# Shaping a nanobody interface against a RimJ/RimL acetyltransferase

The target is a RimJ/RimL family protein N-acetyltransferase from Saccharothrix, possibly a single domain of it, and the binder is a 112-residue nanobody.

Target sequence: MEPVDLKADGFVLDQLTAADAPALLAAVDDDAIGQWLSGYRLPDERAALAFIGYRAWQWAADQRCSWVVRDEDGAIAGEVCLRDLDHHDRNALAVCWTAATHRGRGVAVAALTAALRFGFEEVGLHRVGYRHSVANHASRRVAEKCGFTFEGTLRGAELVHGVHHDLLQWSRLATD

Starting nanobody: EVQLVESGGGLVQAGGSLRLSCVASGIIVKKHVLAWYRQPPGNERDWVATIFGGITLYADSVKGRFTVSRDNAKNTLYLQMNSLEPEDTATYYCWDLFHDIWGQGTLVTVSS

A model of the two together, with the target as the first chain:
């Protein structure tokens, strides 16, 4: 599918371009992001360009809908994704992160709310899952504020830099 | 356990060829973003090539001489290096984006 830009209460959700590579590299060079998420430890600008190219390829391949979240000045405030798109069962998993410079400003809630609407209304998803480490209290609050329903704990479900994490599993349905 | 193991390095005369291998375990190479990097003696690590999906990308310095490929049955990434120059002397590494995992490296020496 082709990418679609979204708006979310003071933020623009659009696509990374090659010009964003330095800003992306700086934004993900953050211990909080690397602590909870794999695939964001980028060694150089070339890795950032590959990341950007891969996100574009995943859109075209119907695998992942990804948006960079930008503030009113165009600065990178975070990312929101619908990943592991399953067009047969009509489900996906939501992922998001907020840049250190923009934490505490409701970025993740605004962005994820817009991405969920797109997923249910335009992609035709029935279910969107959301998972986070049991220790990631900020992500728990995002799940609650976005109206996700708690489903349980996934034991040792995610390997991040050599450590297996227990995850809290949440969901939203199109019928909710 | 996620591991990447490079091999195939060695000494070769200028104009020669080598094929490097990167054998992966704990990942499926077809489904990952994988790259070759190199570190010349006493210098910073340089990007060489990236592969994901049906897409291959190359540094300008190696374009037309190097080819990245994969063998999904062997879960192996390759770097075919042709028309080698003394400037290609480096330790070559493979890297996986998802896990941020590097192999140990394999040394390529191109004699002048």
């Amino acid at each position: 599918m082709e990418p679609v830009d979204l708006k979310a209460d003071g933020f623009v959700l659009d696509q990374l371009t090659a010009a964003d590579a330095p800003a992306l590299l700086a934004a993900v060079d953050d211990d909080a992001i690397g602590q909870w998420l794999s695939g964001y430890r980028l060694p150089d600008e070339r890795a950032a360009l590959a990341f950007i190219g891969y996100r574009a390829w995943q859109w075209a391949a119907d695998q992942r809908c990804s948006w960079v979240v930008r503030d009113e000045d165009g600065a990178i405030a975070g990312e929101v994704c619908l990943r592991d798109l399953d067009h047969h069962d009509r489900n996906a998993l939501a992922v998001c992160w907020t840049a250190a410079t923009h934490r505490g400003r409701g970025v993740a809630v605004a962005a994820l709310t817009a991405a969920l609407r797109f997923g249910f209304e335009e992609v035709g998803l029935h279910r969107v899952g959301y998972r986070h480490s049991v220790a990631n209290h900020a992500s728990r609050r995002v799940a609650e504020k976005c109206g996700f329903t708690f489903e349980g704990t996934l034991r040792g479900a995610e390997l991040v830099h050599g450590v297996h994490h227990d995850l809290l599993q949440w969901s939203r349905l199109a019928t909710d | 356990e996620v591991q990447l193991v490079e091999s195939g390095g060695g000494l070769v005369q200028a104009g020669g060829s080598l094929r490097l291998s990167c054998v992966a375990s704990g990942i499926i190479v077809k489904k990952h973003v994988l790259a070759w990097y190199r570190q010349p003696p006493g210098n910073e690590r340089d990007w060489v090539a990236t592969i994901f999906g049906g897409i291959t990308l190359y540094a300008d310095s190696v374009k037309g001489r190097f080819t990245v490929s994969r063998d999904n049955a062997k879960n192996t990434l390759y770097l075919q290096m042709n028309s080698l120059e003394p400037e290609d002397t480096a330790t070559y590494y493979c890297w996986d984006l998802f896990h941020d995992i590097w192999g140990q490296g394999t040394l390529v020496t191109v004699s002048s």

The site consists mainly of a target loop, Ser38 to Asp44, and a helix running through Arg46, Ala50, Phe51, Tyr54 and Trp57. Initially, the nanobody's CDR3 lies against both, Val33 and Phe52 meet the helix, and framework residues Tyr37, Trp47 and Trp102 touch target Asp44, Arg46 and Pro43, respectively.

Numbering is sequential along each chain and follows no antibody scheme. Residues belong to the binder unless marked as the target's. All structures and binding changes are computed, and none has been confirmed by measurement. Each trial is compared with the working design, the best so far.

## Trial 1

Changing leucine 97 to histidine and phenylalanine 98 to asparagine makes predicted binding much weaker. In CDR3, Leu97 rests against target Gly39, Leu42 and Phe51, while Phe98 touches target Tyr54. The variant cannot be placed reliably, perhaps because polar side chains suit this greasy patch poorly.

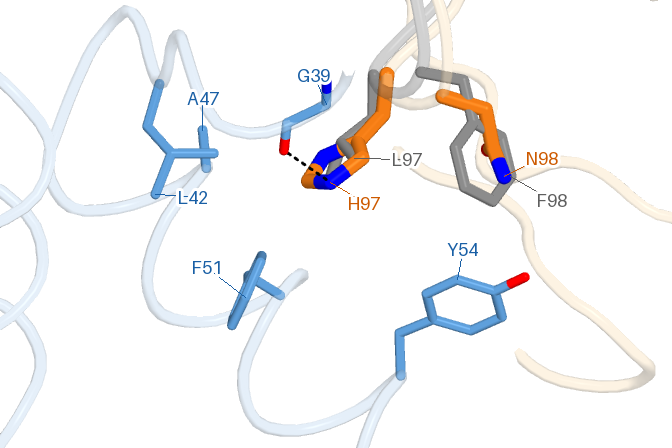
Leucine 97 to histidine and phenylalanine 98 to asparagine near target Leu42, Phe51 and Tyr54, with old side chains gray, new ones orange and target residues blue. Only one of the repeated predictions is pictured each time, with dashes for its possible hydrogen bonds; a bond that most other predictions lack is treated as absent in the text.

## Trial 2

With leucine 97 to methionine and phenylalanine 98 to leucine, the modelled interface improves. Met97 keeps target Leu42 and Phe51 and trades Gly39 for Ala50. Leu98 moves from target Tyr54 to Ser38, preserving the backbone hydrogen bond to Gly39. Flexible hydrophobic side chains may fit better here. Both edits enter the working design.

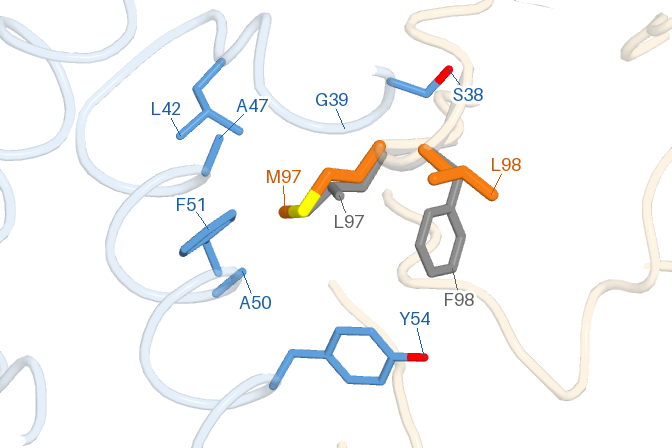
Leucine 97 to methionine and phenylalanine 98 to leucine beside target Ser38, Leu42, Ala50 and Phe51.

## Trial 3

Glycine 53 to arginine, with aspartate 100 to serine, comes out far behind in the prediction. Arg53 in CDR2 leans on target Trp57, which glycine only grazes, and Ser100 adds hydrogen bonds to the target backbone from Gly39 to Arg41. However, Phe52 loses target Gly53 and Met97 loses target Leu42. The bulky arginine may disturb the fit, or the negative charge near target Arg41 may be missed. Neither edit is kept.

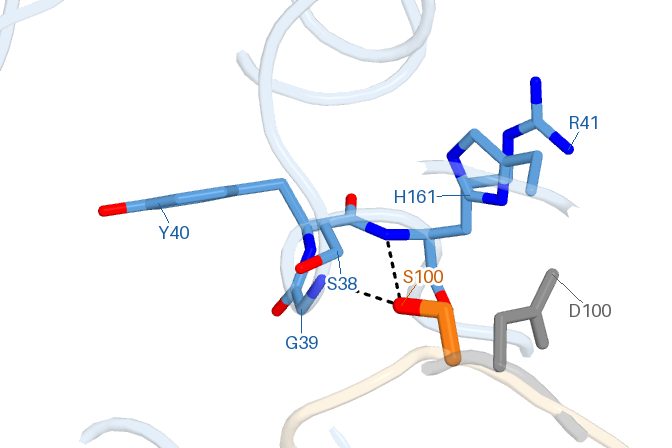
Aspartate 100 to serine beside target Gly39, Tyr40 and Arg41.

## Trial 4

Pairing glycine 53 to alanine with methionine 97 to phenylalanine is expected to hurt greatly. Ala53 reaches target Trp57, while Phe97 keeps target Leu42 and Phe51 but exchanges Ala50 for Gly39. A rigid ring may fit less well than methionine, though either edit could be responsible. Both are dropped.

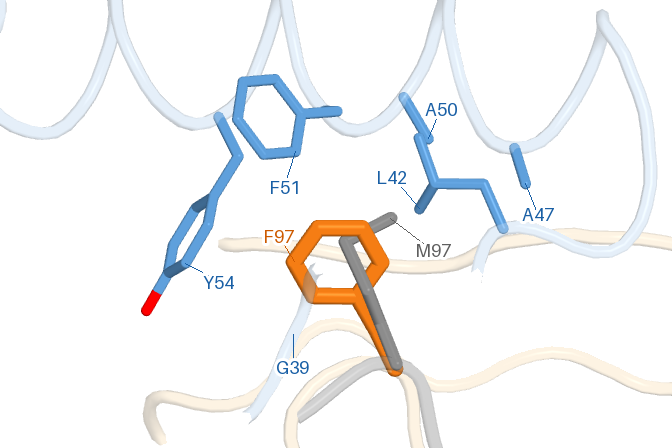
Methionine 97 to phenylalanine among target Gly39, Leu42, Ala50 and Phe51.

## Trial 5

Histidine 32 to glutamine and glycine 53 to alanine leave predicted binding about the same. Position 32, in CDR1, has no lasting contact either way. Ala53 again meets target Trp57, and Met97 loses target Ala50. Alanine seems tolerable, which casts suspicion on Phe97 in trial 4. The working design stands.

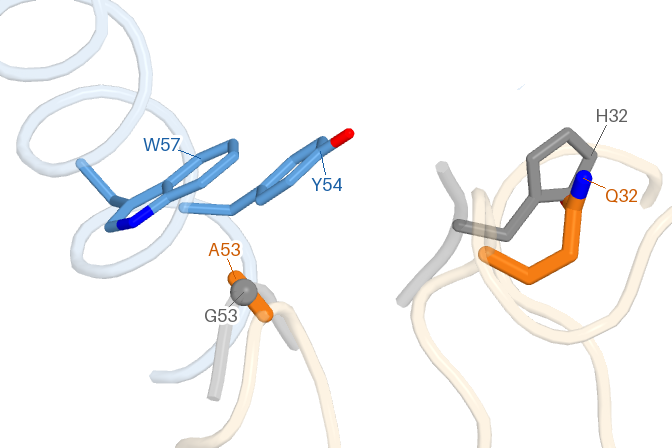
Glycine 53 to alanine and histidine 32 to glutamine, with target Tyr54 and Trp57.

## Trial 6

After tryptophan 95 to valine and histidine 99 to leucine, the modelled interface deteriorates sharply. Trp95, at the base of CDR3, covers target Pro43 and Ala47, whereas His99 only brushes target His161. No dependable pose emerges for the variant, so lost packing is just one possible cause. The pair is discarded.

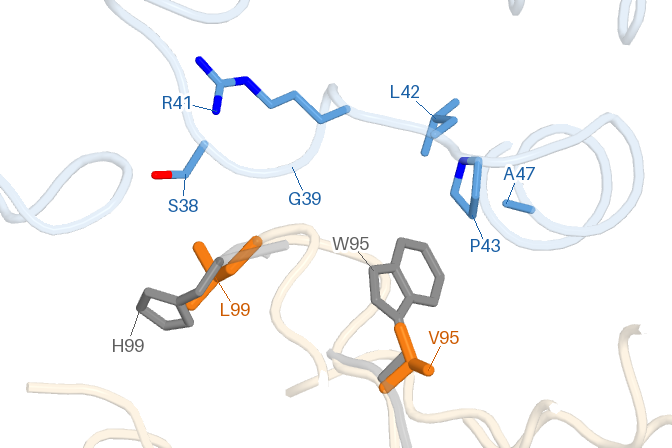
Tryptophan 95 to valine and histidine 99 to leucine, overlaid on the earlier pose near target Arg41, Pro43 and Ala47.

## Trial 7

Lysine 31 to phenylalanine, with glycine 53 to leucine, gives far weaker predicted binding. Position 31 in CDR1 keeps its backbone hydrogen bond to target Tyr54, and Leu53 contacts target Trp57. Met97 loses target Ala50, and Leu98 moves from target Ser38 to Tyr54. Bulk at 53 is again suspect, although the contacts show no clear cause. Neither edit stays.

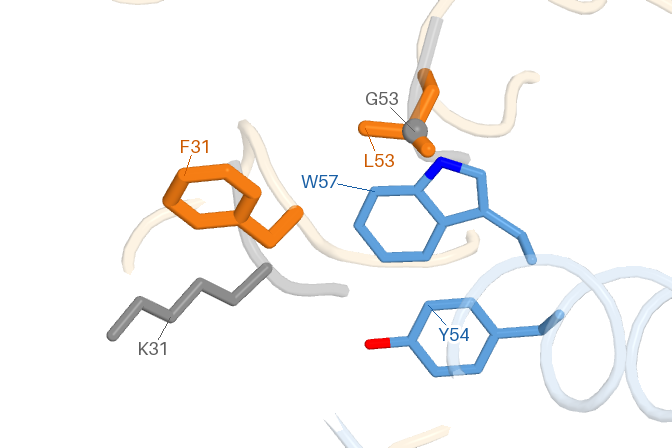
Lysine 31 to phenylalanine and glycine 53 to leucine near target Tyr54 and Trp57.

## Trial 8

Methionine 97 to aspartate plus histidine 99 to glutamine falls far behind in the prediction. The variant has no trustworthy pose. Met97 sits among target Leu42, Ala50 and Phe51, where a carboxylate would probably shed water without finding a partner, while His99 has little contact to lose. Both edits are rejected.

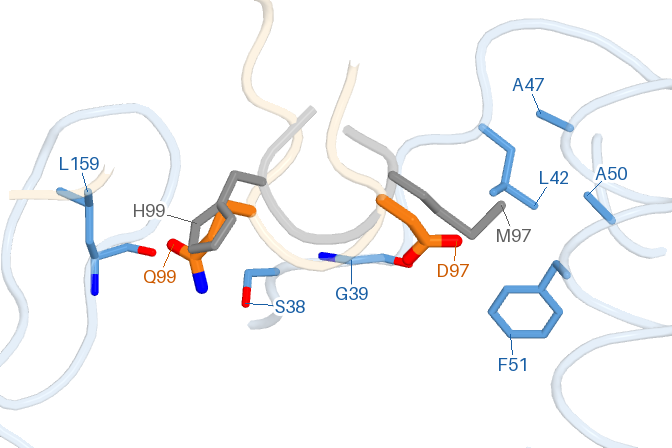
Methionine 97 to aspartate and histidine 99 to glutamine, with target Leu42, Ala50, Phe51 and Leu159.

## Trial 9

Changing methionine 97 to leucine and leucine 98 to arginine is expected to hurt. Leu97 recovers its original contacts, giving up target Ala50. Arg98 retains the backbone bond to target Gly39 but loses Ser38 and brings positive charge close to target Arg83, a likely repulsion. The working design is unchanged.

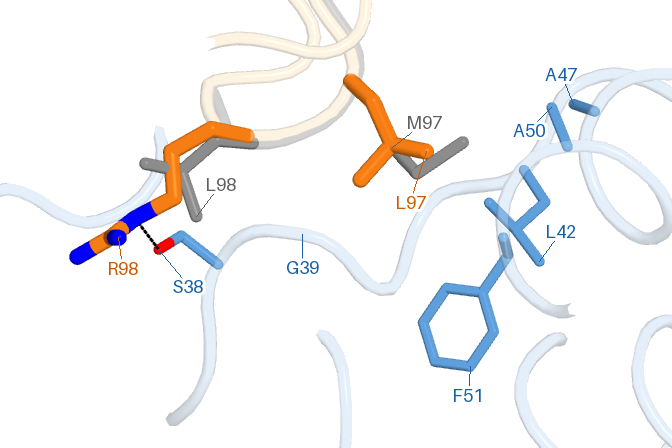
Methionine 97 to leucine and leucine 98 to arginine near target Ser38, Gly39, Leu42 and Phe51.

## Trial 10

With leucine 57 to glutamate and histidine 99 to aspartate, predicted binding is weaker. Position 57 in CDR2, previously without a stable contact, forms a salt bridge with target Arg46, while Asp99 finds no steady partner. Met97 loses target Ala50, and Leu98 swaps target Ser38 for Tyr54. An exposed salt bridge may be worth too little to offset this rearrangement. The pair is set aside.

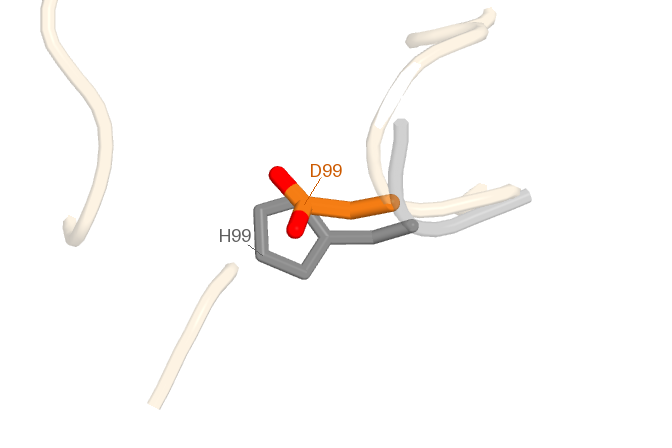
Histidine 99 to aspartate, with no target residue close enough to draw.

## Trial 11

Phenylalanine 52 to isoleucine and leucine 98 to asparagine come out roughly level in the prediction. Ile52 in CDR2 keeps target Tyr54 and gains Ala50, but loses Gly53 and Trp57. Asn98 gives up the backbone bond to target Gly39 and hydrogen bonds to Tyr54, while Asp100 picks up Gly39. Gains and losses apparently balance, and neither edit is adopted. Since asparagine is tolerated here, His97 looks the likelier problem in trial 1.

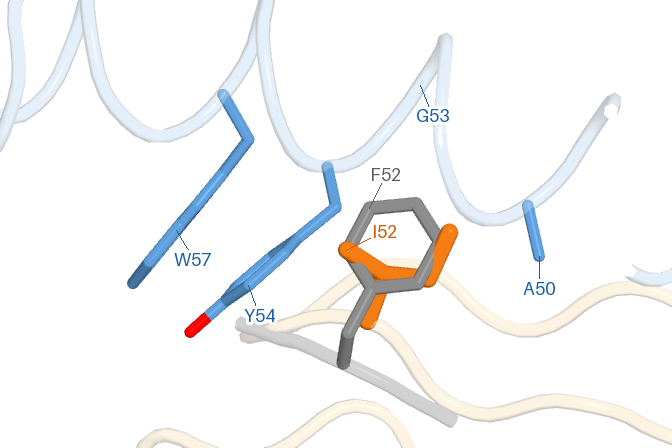
Phenylalanine 52 to isoleucine beside target Ala50, Gly53, Tyr54 and Trp57.

## Trial 12

Histidine 32 to glutamate, with phenylalanine 52 to tyrosine, is expected to help. Glu32 stays clear of the target, and Tyr52 preserves the ring's contacts with target Gly53, Tyr54 and Trp57. Leu98 gains a backbone hydrogen bond to target Ser38 and touches Tyr54, while Lys31 loses its bond to that tyrosine. These small shifts do not reveal which edit matters. Both join the working design.

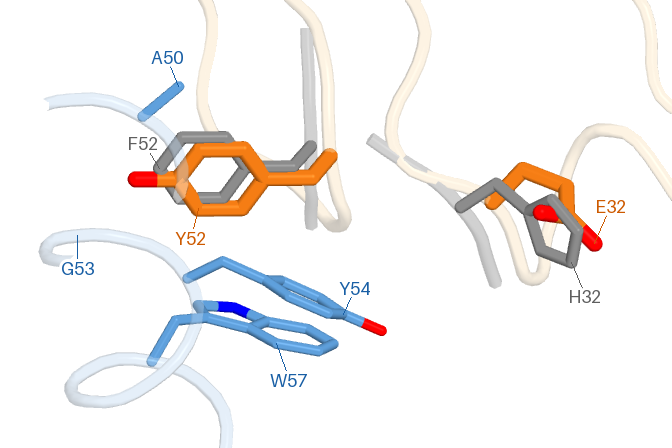
Phenylalanine 52 to tyrosine and histidine 32 to glutamate, with target Gly53, Tyr54 and Trp57.

## Trial 13

Following tryptophan 95 to methionine and leucine 98 to isoleucine, the modelled interface deteriorates severely. The variant's placement is uncertain. Trp95's cover over target Pro43 and Ala47 may be missed, or isoleucine, branched next to the backbone, may hinder the bonds from 98 to target Ser38 and Gly39. Neither edit is retained.

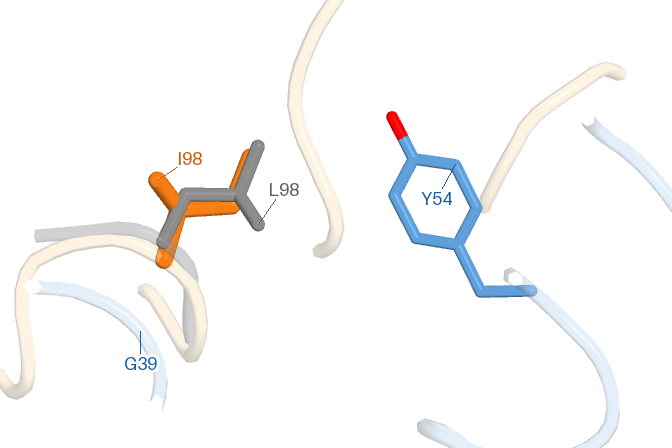
Leucine 98 to isoleucine, overlaid on the earlier pose near target Gly39 and Tyr54.

## Trial 14

Tryptophan 95 to leucine and histidine 99 to aspartate make predicted binding stronger, and both are carried forward. The pose shifts. Leu95 only skims target Pro43, and Met97 moves to target Arg46, Ala47 and Ala50. Leu98 takes over target Leu42 and Phe51 and forms backbone bonds with Tyr40 and Arg41. In CDR2, Ile55 reaches target Trp57.

Where His99 merely grazes target Leu159 and His161, Asp99 touches target Ser38 and hydrogen bonds to the backbone of Gly39 and Arg41. The same aspartate has no partner in trial 10, so the smaller residue at 95 may be what lets CDR3 settle along the target loop.

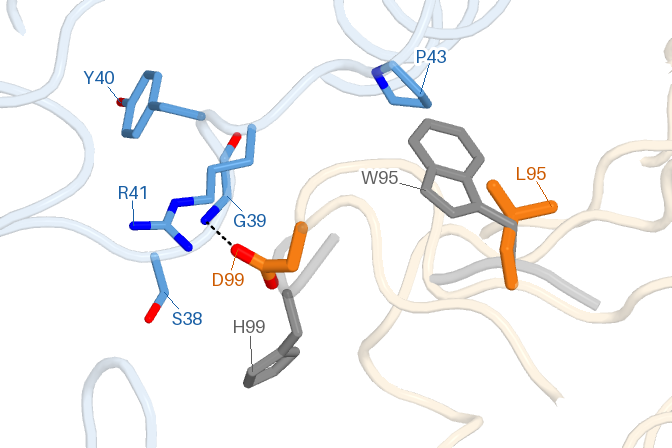
Histidine 99 to aspartate and tryptophan 95 to leucine near target Ser38, Gly39, Arg41 and Pro43, with the old binder overlaid on the new pose.

## Trial 15

Leucine 98 to phenylalanine plus aspartate 100 to asparagine barely changes predicted binding. Phe98 adds target Ala50 and Tyr54 to leucine's contacts. Asn100 preserves the contacts with target Arg41 and Pro43, suggesting that charge is dispensable there. Asp99, however, loses target Ser38 and its backbone bond to Arg41, perhaps cancelling the extra packing. The working design stays.

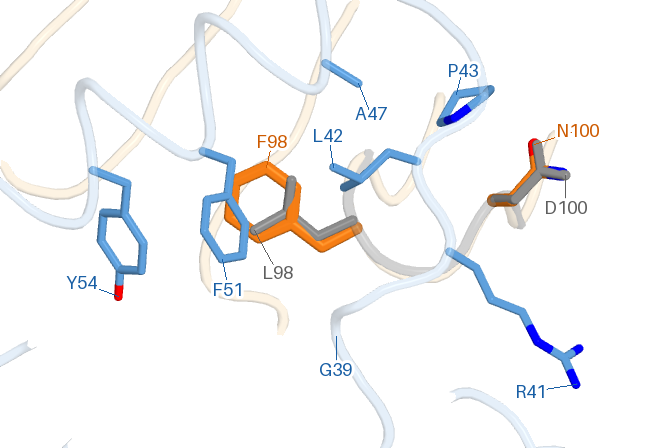
Leucine 98 to phenylalanine and aspartate 100 to asparagine among target Arg41, Leu42, Pro43, Phe51 and Tyr54.

## Trial 16

Glycine 53 to threonine with leucine 98 to valine is expected to hurt badly. No reliable pose is found. Threonine may crowd CDR2 near target Trp57, and valine may be too short to replace leucine against target Leu42 and Phe51. Both are dropped.

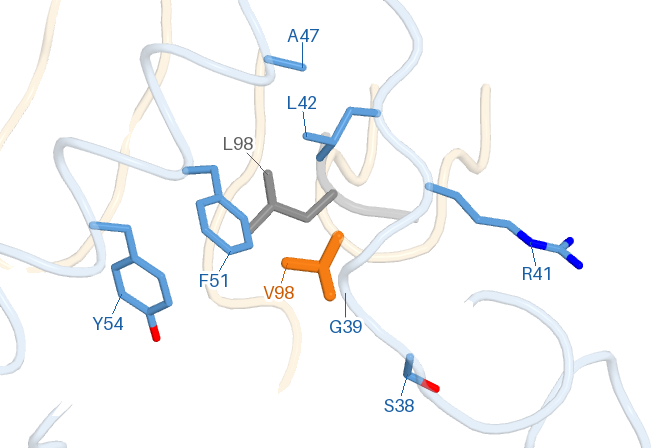
Leucine 98 to valine, overlaid on the earlier pose near target Gly39, Leu42 and Phe51.

## Trial 17

With tyrosine 52 to asparagine and glycine 54 to threonine, the variant comes out far behind in the prediction. It cannot be positioned with confidence. Asparagine removes the ring lying on target Gly53, Tyr54 and Trp57, and replacing Gly54, which only brushes target Trp57, may strain the CDR2 turn. Neither edit is kept.

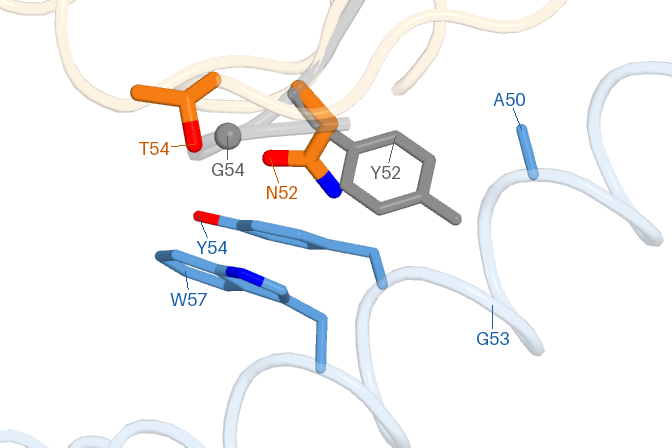
Tyrosine 52 to asparagine and glycine 54 to threonine, overlaid on the earlier pose near target Gly53, Tyr54 and Trp57.

## Trial 18

Glycine 53 to valine and leucine 98 to phenylalanine leave predicted binding much weaker. Phe98 makes the same contacts as in trial 15, where it is tolerated, so valine is the likelier cause. Val53 meets target Trp57, but Tyr52 loses that contact, and Asp99 again loses its backbone bond to target Arg41. The pair is rejected.

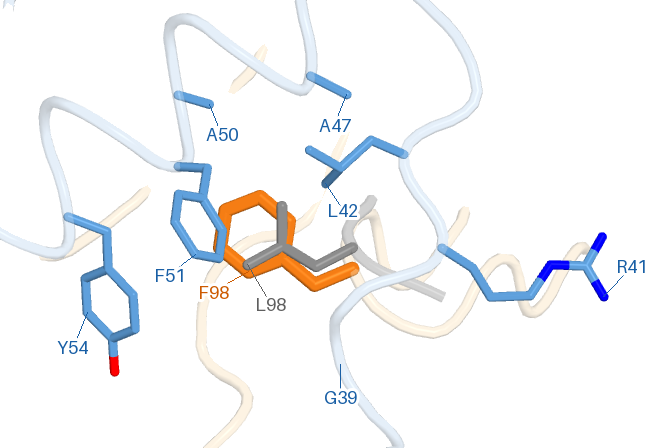
Leucine 98 to phenylalanine among target Leu42, Ala50, Phe51 and Tyr54.

## The resulting design

The best design overall comes from trial 14 and carries Glu32, Tyr52, Leu95, Met97, Leu98 and Asp99. Its interface is modelled with confidence, and its predicted binding is far stronger than that of the starting nanobody.

Final nanobody: EVQLVESGGGLVQAGGSLRLSCVASGIIVKKEVLAWYRQPPGNERDWVATIYGGITLYADSVKGRFTVSRDNAKNTLYLQMNSLEPEDTATYYCLDMLDDIWGQGTLVTVSS

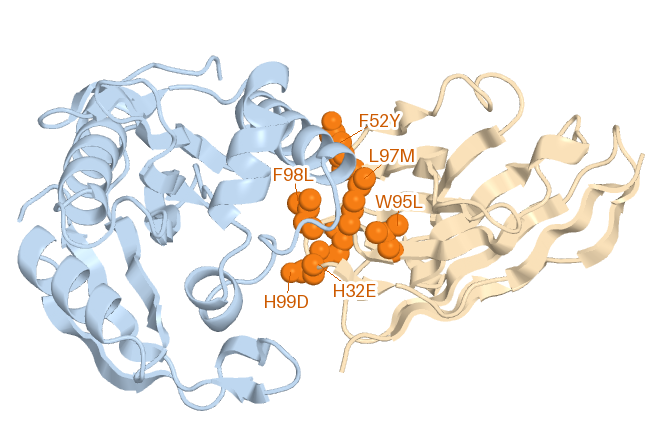
The final complex, with the target pale blue, the binder pale orange and side chains that differ from the start as orange spheres.

## What this target wants from a binder

The predictions favor hydrophobic CDR3 side chains against the target's helix and loop: flexible methionine at 97, and leucine at 98 over target Leu42 and Phe51, with phenylalanine apparently tolerated at 98. They also favor backbone hydrogen bonds from positions 98 to 100 to the target loop, an arrangement that appears with Leu95 and Asp99 together. Tyrosine suits position 52 against target Tyr54 and Trp57. Lys31, Val33, Ile55 and framework Tyr37, Trp47 and Trp102 complete the modelled interface.

The predictions disfavor variants with anything larger than alanine at 53, histidine, aspartate or phenylalanine at 97, or arginine, valine or isoleucine at 98. Because the edits come in pairs, each of these preferences is an inference. An added contact or salt bridge is no guarantee of stronger predicted binding, so judge each edit by what happens to its neighbors as well.